Biochemist: How does a minibinder grip a patch of greasy side chains rimmed with charges? That is the problem on the transcription termination/antitermination protein NusG from Bacillus subtilis.

Target: MEKNWYVVHTYSGYENKVKANLEKRVESMGMQDKIFRVVVPEEEETDIKNGKKKVVKKKVFPGYVLVEIVMTDDSWYVVRNTPGVTGFVGSAGSGSKPTPLLPGEAETILKRMGMDERKTDIDFELKETVKVIDGPFANFTGSIEEIDYDKSKVKVFVNMFGRETPVELEFTQIDKL

Starting binder: RPRLFRTPAARRRLRVFRILLFAFYLVRKKGYTDEEVDGLSDADFDRMMEGYSDDEFEDIYDLFMNQ

Co-folded model of the target and the binder:
């Protein structure tokens, strides 16, 4: 009954659709005790176009999706038959059971992407004043109105020149005063 | 840091991770398109990776970790 991380190949550009489709199939087929997380690894990249700085998200492994599952015939079948999935990596092309990522490897990938499981040490409170430390609102302060611990996001009324503007920020973009 | 790719047994245990790292390397440094990498099987990756030493894979890992 051990959960492991596996690598799933998809068509490039299909990664988010596969994530959504697989998540729906987990619910509809009652696989919540076998299929836990589906991750499309992304990183931020700064793109300079026409002298302007743009921040975009780029997939680290185009055509690959990470899944955390208890490998059984049923969980294998559900993932393998999700639209857009071409197969598991490490099956040697024979249809044999795939080899998982080792726990240290999966952690390395997730940490690099800022997706590790250790985000819970941050303890923000509603109405708390915070400083924005990253993004277009950097160096402004504001008060927390909503906290989404599942998505690691906060809604902050940012004070700009005496006016409050509602902004959705990530935990990594704010700091306590 | 500890070297990851030092023995045949380690290479076998890390095969899936090596495939991911190599796919990353092909796109970022060797000019492959996403579509070209989509066309490679696990066996294609194994064959291509045999042309690379353990030290070269340590360098690929460092590239991945350092951007």
């Amino acid at each position: 009954m051990e959960k492991n991380w596996y690598v799933v190949h998809t068509y490039s550009g299909y990664e988010n659709k596969v994530k959504a489709n697989l998540e729906k199939r987990v619910e509809s087929m009652g696989m919540q005790d076998k299929i836990f997380r589906v991750v499309v690894p992304e990183e931020e990249e700064t793109d300079i176009k026409n002298g302007k700085k743009k921040v975009v998200k780029k997939k680290v492994f185009p055509g690959y999706v990470l899944v955390e599952i208890v490998m059984t015939d049923d969980s294998w079948y559900v993932v393998r038959n999700t639209p857009g999935v071409t197969g598991f990596v490490g099956s040697a092309g024979s249809g044999s059971k795939p080899t998982p990522l080792l726990p240290g490897e999966a952690e390395t990938i997730l940490k690099r992407m800022g997706m590790d499981e250790r985000k819970t040490d941050i303890d923000f409170e509603l109405k708390e004043t915070v400083k924005v430390i990253d993004g277009p609102f950097a160096n402004f302060t504001g008060s927390i109105e909503e906290i989404d611990y599942d998505k690691s996001k906060v809604k902050v009324f940012v004070n700009m020149f005496g006016r409050e503007t509602p902004v959705e920020l990530e935990f990594t973009q704010i700091d306590k005063l | 840091r500890p070297r990851l790719f030092r023995t045949p047994a380690a290479r076998r245990r890390l095969r899936v991770f090596r495939i991911l790292l190599f796919a990353f390397y092909l796109v970022r440094k060797k000019g492959y398109t996403d579509e070209e990498v989509d066309g490679l099987s696990d066996a294609d990756f194994d064959r291509m990776m045999e042309g690379y030493s353990d030290d070269e894979f340590e360098d690929i890992y460092d590239l991945f970790m350092n951007q």

Structural biologist: The binder lays its first helix across target Val7, Phe61, Val89 and Leu101, with its other helices alongside. All structures and binding changes here are computed predictions, not measurements.

Biochemist: Does mutating binder Val16 to His and Tyr61 to His impair binding?

Structural biologist: Yes, predicted binding is severely impaired. Val16 nestles among target Val7, Val89, Thr99 and Leu101, while Tyr61 grazes target Thr108. Histidine may suit that greasy hollow poorly, but the mutant cannot be placed reliably, and either mutation could be responsible.

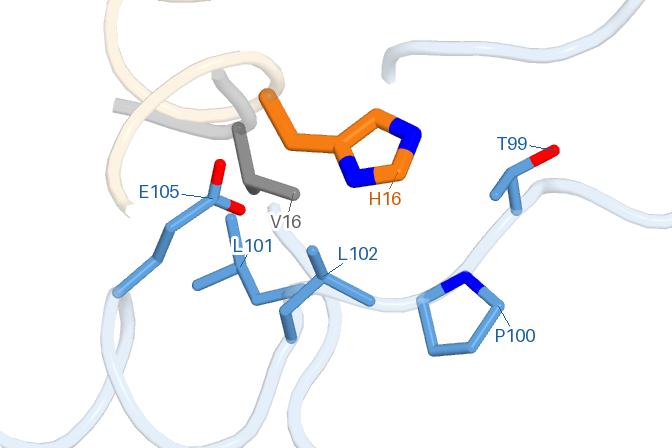
Val16 to His near target Thr99, Leu101 and Glu105, with the old side chain gray, the new orange and target residues blue. In every panel, a dashed line is a polar contact in that particular model; some don't hold up in repeat predictions, and the text doesn't count them.

Biochemist: Does binding survive Leu20 to Tyr, Phe24 to Met and Phe64 to Gln intact?

Structural biologist: No, it is predicted to weaken drastically. All three original side chains meet target Phe61, so a shared hydrophobic cluster is probably disrupted, though the new arrangement is uncertain.

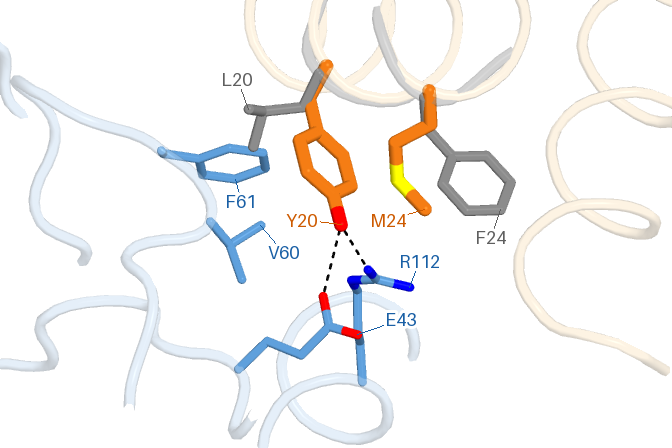
Leu20 to Tyr and Phe24 to Met, with target Val60, Phe61 and Arg112.

Biochemist: What do Ile19 to Met and Asp38 to Leu do to affinity?

Structural biologist: They lower predicted affinity. Met19 still touches target Val89. In helix 2, Leu38 trades hydrogen bonds with target Ser12 for contact with Pro62, Gly63 and Tyr64, perhaps too much bulk beside those loops.

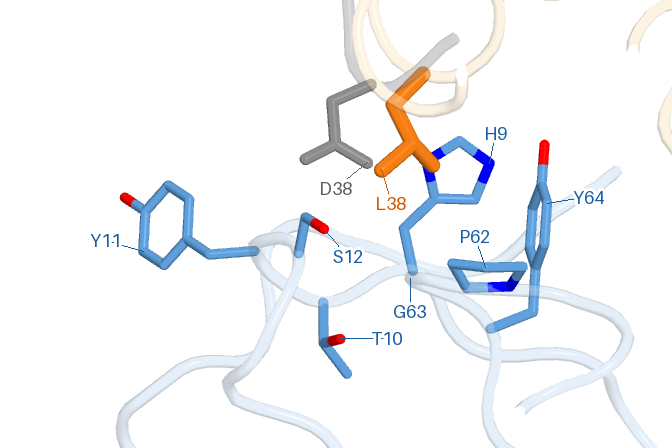
Asp38 to Leu, with target Ser12, Pro62, Gly63 and Tyr64.

Biochemist: Do Phe17 to Tyr and Phe64 to Met impair binding?

Structural biologist: Yes, greatly in the model, leaving no trustworthy placement. Phe17 originally meets target Leu101, Glu105 and Ile109; Phe64, from helix 4, spans target Val60, Phe61, Ile109, Arg112 and Met113. Flexible methionine may not replace that broad ring.

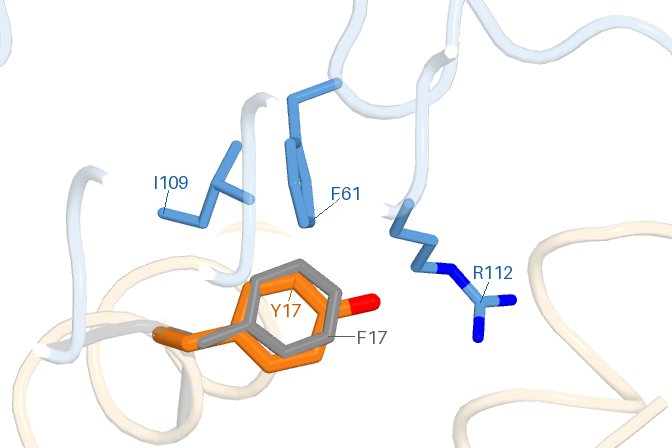
Phe17 to Tyr, with target Phe61, Ile109 and Arg112.

Biochemist: Does binding survive Asp42 to Leu and Tyr61 to Ser?

Structural biologist: No, computed binding falls sharply, and the pose becomes uncertain. Leucine's side chain cannot reproduce Asp42's hydrogen bond to the target Gly90 backbone. Losing Tyr61 might also unsettle the binder's own fold.

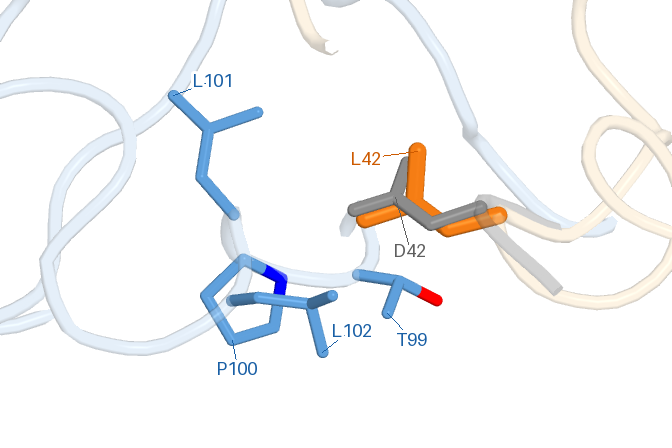
Asp42 to Leu, with target Thr99, Pro100, Leu101 and Leu102.

Biochemist: What do Leu14 to Gly and Asp38 to Ala do to affinity?

Structural biologist: They raise predicted affinity greatly, making this mutant the current lead. Where Leu14 leans on target Glu105, Gly14 offers a backbone hydrogen bond. Ala38 stays against target Ser12, and its backbone bonds to target His9. Smaller residues may allow closer seating, though neither earns the credit alone.

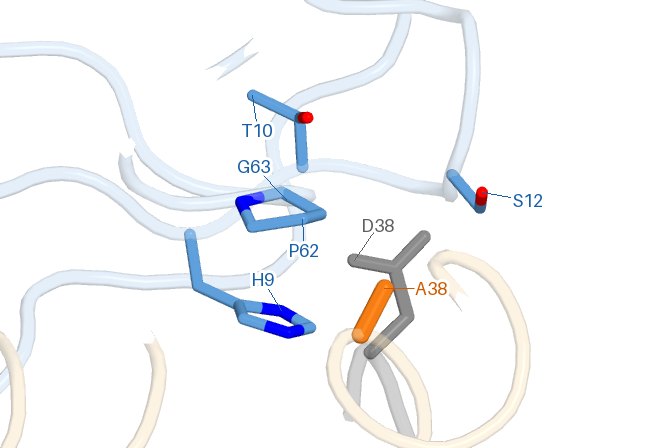
Asp38 to Ala, with target His9, Ser12 and Pro62.

Biochemist: On that lead, do Phe24 to Leu and Asp62 to Ser impair binding?

Structural biologist: Yes, modelled binding is much weaker. Leu24 still reaches target Val60 and Phe61, but binder Phe64 loses Phe61, and binder Val27 loses target Pro62. Binder residue 62 makes no lasting target contact, so the missing ring is the likelier cause.

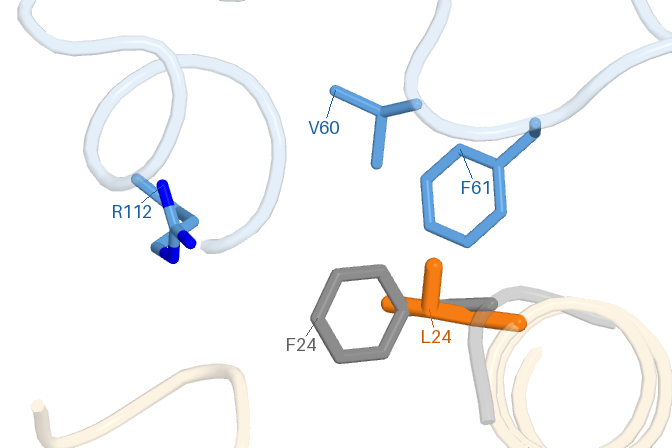
Phe24 to Leu, with target Val60, Phe61 and Arg112.

Biochemist: Does binding survive Phe24 to Tyr and Asp34 to Ser?

Structural biologist: Yes, it is predicted to stay intact, and the lead is unchanged. Tyr24 keeps a ring against target Val60 and Phe61, adding a hydrogen bond to Arg112. Ser34 touches target Pro62 as aspartate does.

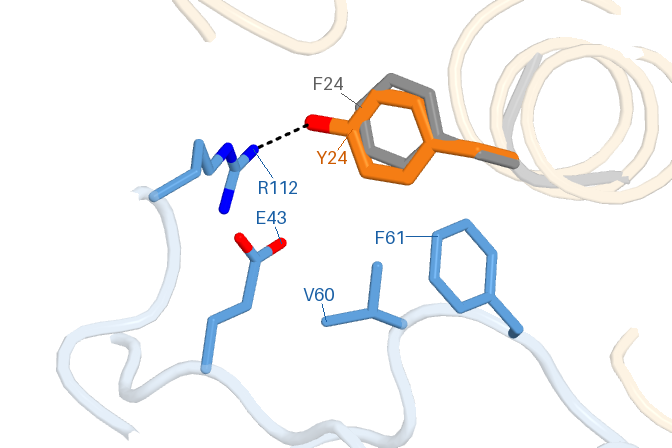
Phe24 to Tyr, with target Val60, Phe61 and Arg112.

Biochemist: What do Gly14 to His and Val16 to Ile do to affinity?

Structural biologist: They raise computed affinity, and both join the current lead. His14 rests against target Glu105 and hydrogen-bonds to it. Ile16 keeps valine's contacts and extends to target Gly90, plausibly filling the hollow better.

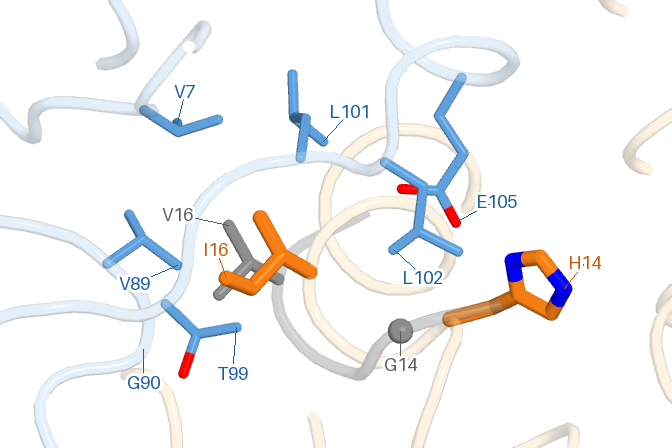
Gly14 to His and Val16 to Ile, with target Val7, Val89, Gly90 and Glu105.

Biochemist: Do Phe17 to Tyr and Phe24 to Trp impair binding?

Structural biologist: No, predicted binding holds, though neither is kept. Tyr17 retains target Glu105 and Ile109 and hydrogen-bonds to Thr108; Trp24 still covers target Phe61. Tolerance of Tyr17 here suggests that Met64 caused the earlier loss.

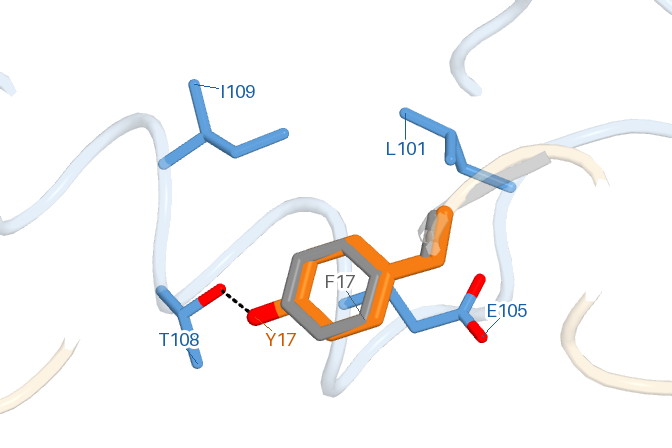
Phe17 to Tyr, with target Glu105, Thr108 and Ile109.

Biochemist: Does binding survive Thr7 to Gly, Val27 to Asn and Phe45 to Ile?

Structural biologist: Yes, intact in the model, so the lead stands. Binder residue 7, in a loop, has no stable target contact. Asn27 touches target Pro62 as valine does, and residue 45 only brushes target Tyr64 either way.

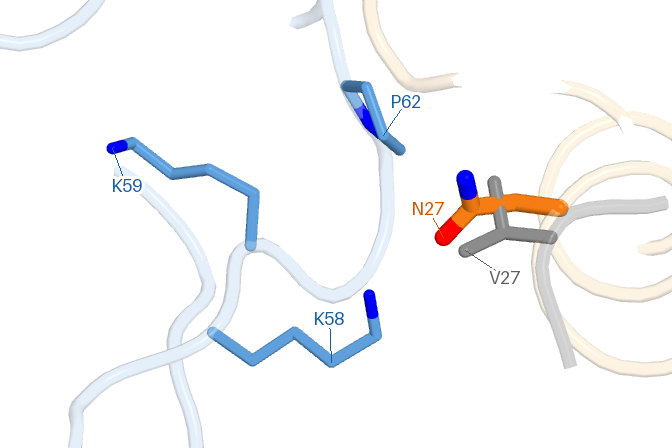
Val27 to Asn, with target Lys58, Lys59 and Pro62.

Biochemist: What do Thr7 to Gly, Asp42 to Glu and Phe45 to Ile do to affinity?

Structural biologist: They raise predicted affinity slightly, and all enter the current lead. In helix 3, Glu42 keeps the bond to target Gly90 and regains contact with Val89. The other two mutations also appear in the preceding neutral mutant, so glutamate's extra reach is a plausible cause.

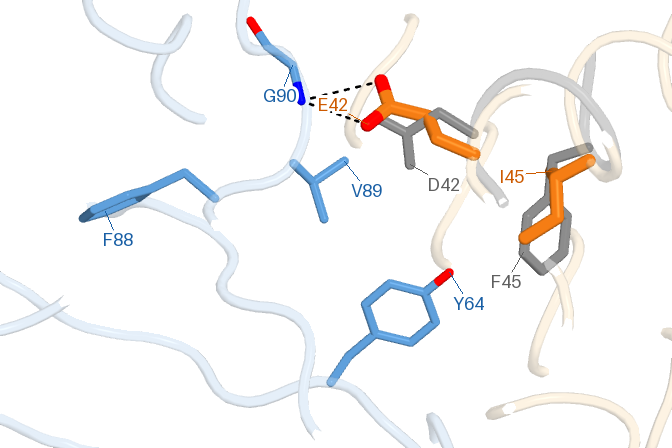
Asp42 to Glu and Phe45 to Ile, with target Tyr64, Val89 and Gly90.

Biochemist: Do His14 to Arg and Ser53 to Thr impair binding?

Structural biologist: No, expected binding is about the same, and the lead stays. Arg14 replaces the hydrogen bond to target Glu105 with a salt bridge and touches Leu102; the cost of shedding water may offset that attraction. Binder loop residue 53 has no persistent target partner.

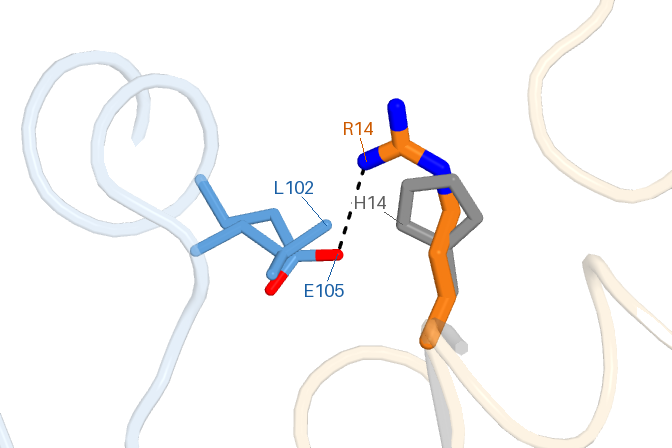
His14 to Arg, with target Leu102 and Glu105.

Biochemist: Does binding survive Ile16 to Tyr and Gln67 to Asn?

Structural biologist: Yes, predicted binding is intact, without displacing the lead. Tyr16 gives up target Val7 and Leu101 but meets Pro100 and hydrogen-bonds to Thr99, apparently an even trade. At the binder's tip, Asn67 gains a backbone hydrogen bond to target Arg112.

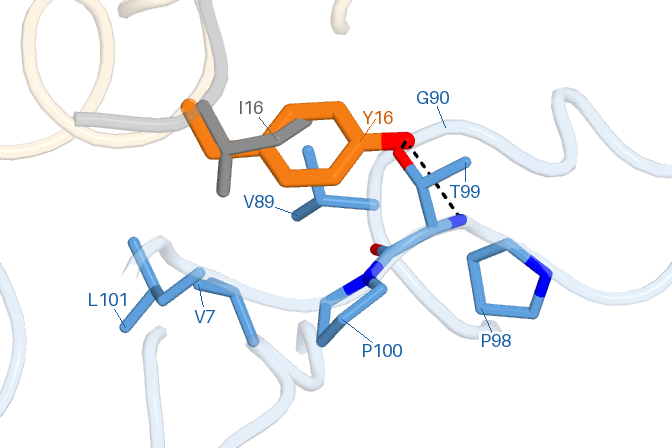
Ile16 to Tyr, with target Val89, Gly90, Thr99 and Pro100.

Biochemist: What do Ile16 to Phe and Phe64 to Thr do to affinity?

Structural biologist: They lower computed affinity steeply. Phe16 also leaves target Val7 and Leu101, without tyrosine's hydroxyl to compensate. Little Thr64 keeps target Phe61 and the backbone bond to Arg112, but no longer lies against Ile109 or Arg112. Both losses may matter.

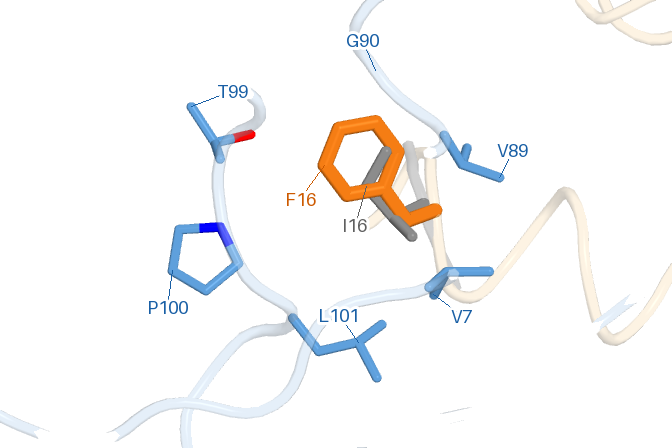
Ile16 to Phe, with target Val7, Val89, Thr99 and Leu101.

Biochemist: Which design comes out best overall?

Structural biologist: The current lead, with Gly7, His14, Ile16, Ala38, Glu42 and Ile45, is predicted to bind far better than the start.

Its sequence: RPRLFRGPAARRRHRIFRILLFAFYLVRKKGYTDEEVAGLSEADIDRMMEGYSDDEFEDIYDLFMNQ

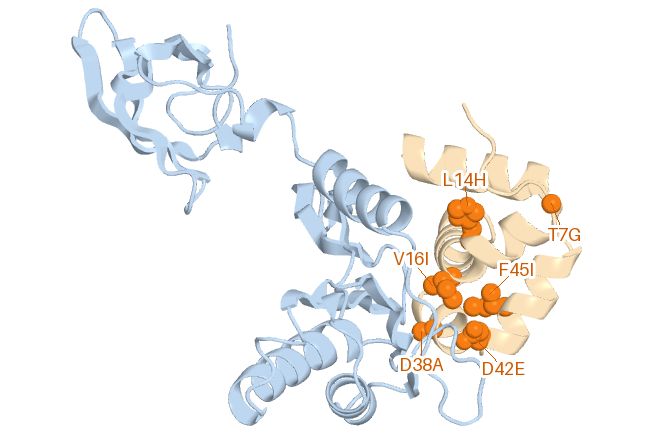
The final complex, with the target pale blue, the binder pale orange and side chains differing from the start as orange spheres.

Biochemist: So what does this target want from a binder?

Structural biologist: The predictions favor a hydrophobic core: binder Ile16 and Leu20 against target Val7 and Leu101, with aromatic rings at binder positions 17, 24 and 64 around target Phe61 and Ile109. At the rim, they favor histidine or arginine at 14 facing target Glu105, small alanine at 38 beside target Ser12, and glutamate at 42 reaching the target Gly90 backbone.

They argue against losing the rings at binder positions 24 and 64, replacing binder Tyr61, putting leucine at 38 or 42, or putting histidine or phenylalanine at 16. Because every mutant combines mutations, each preference remains an inference.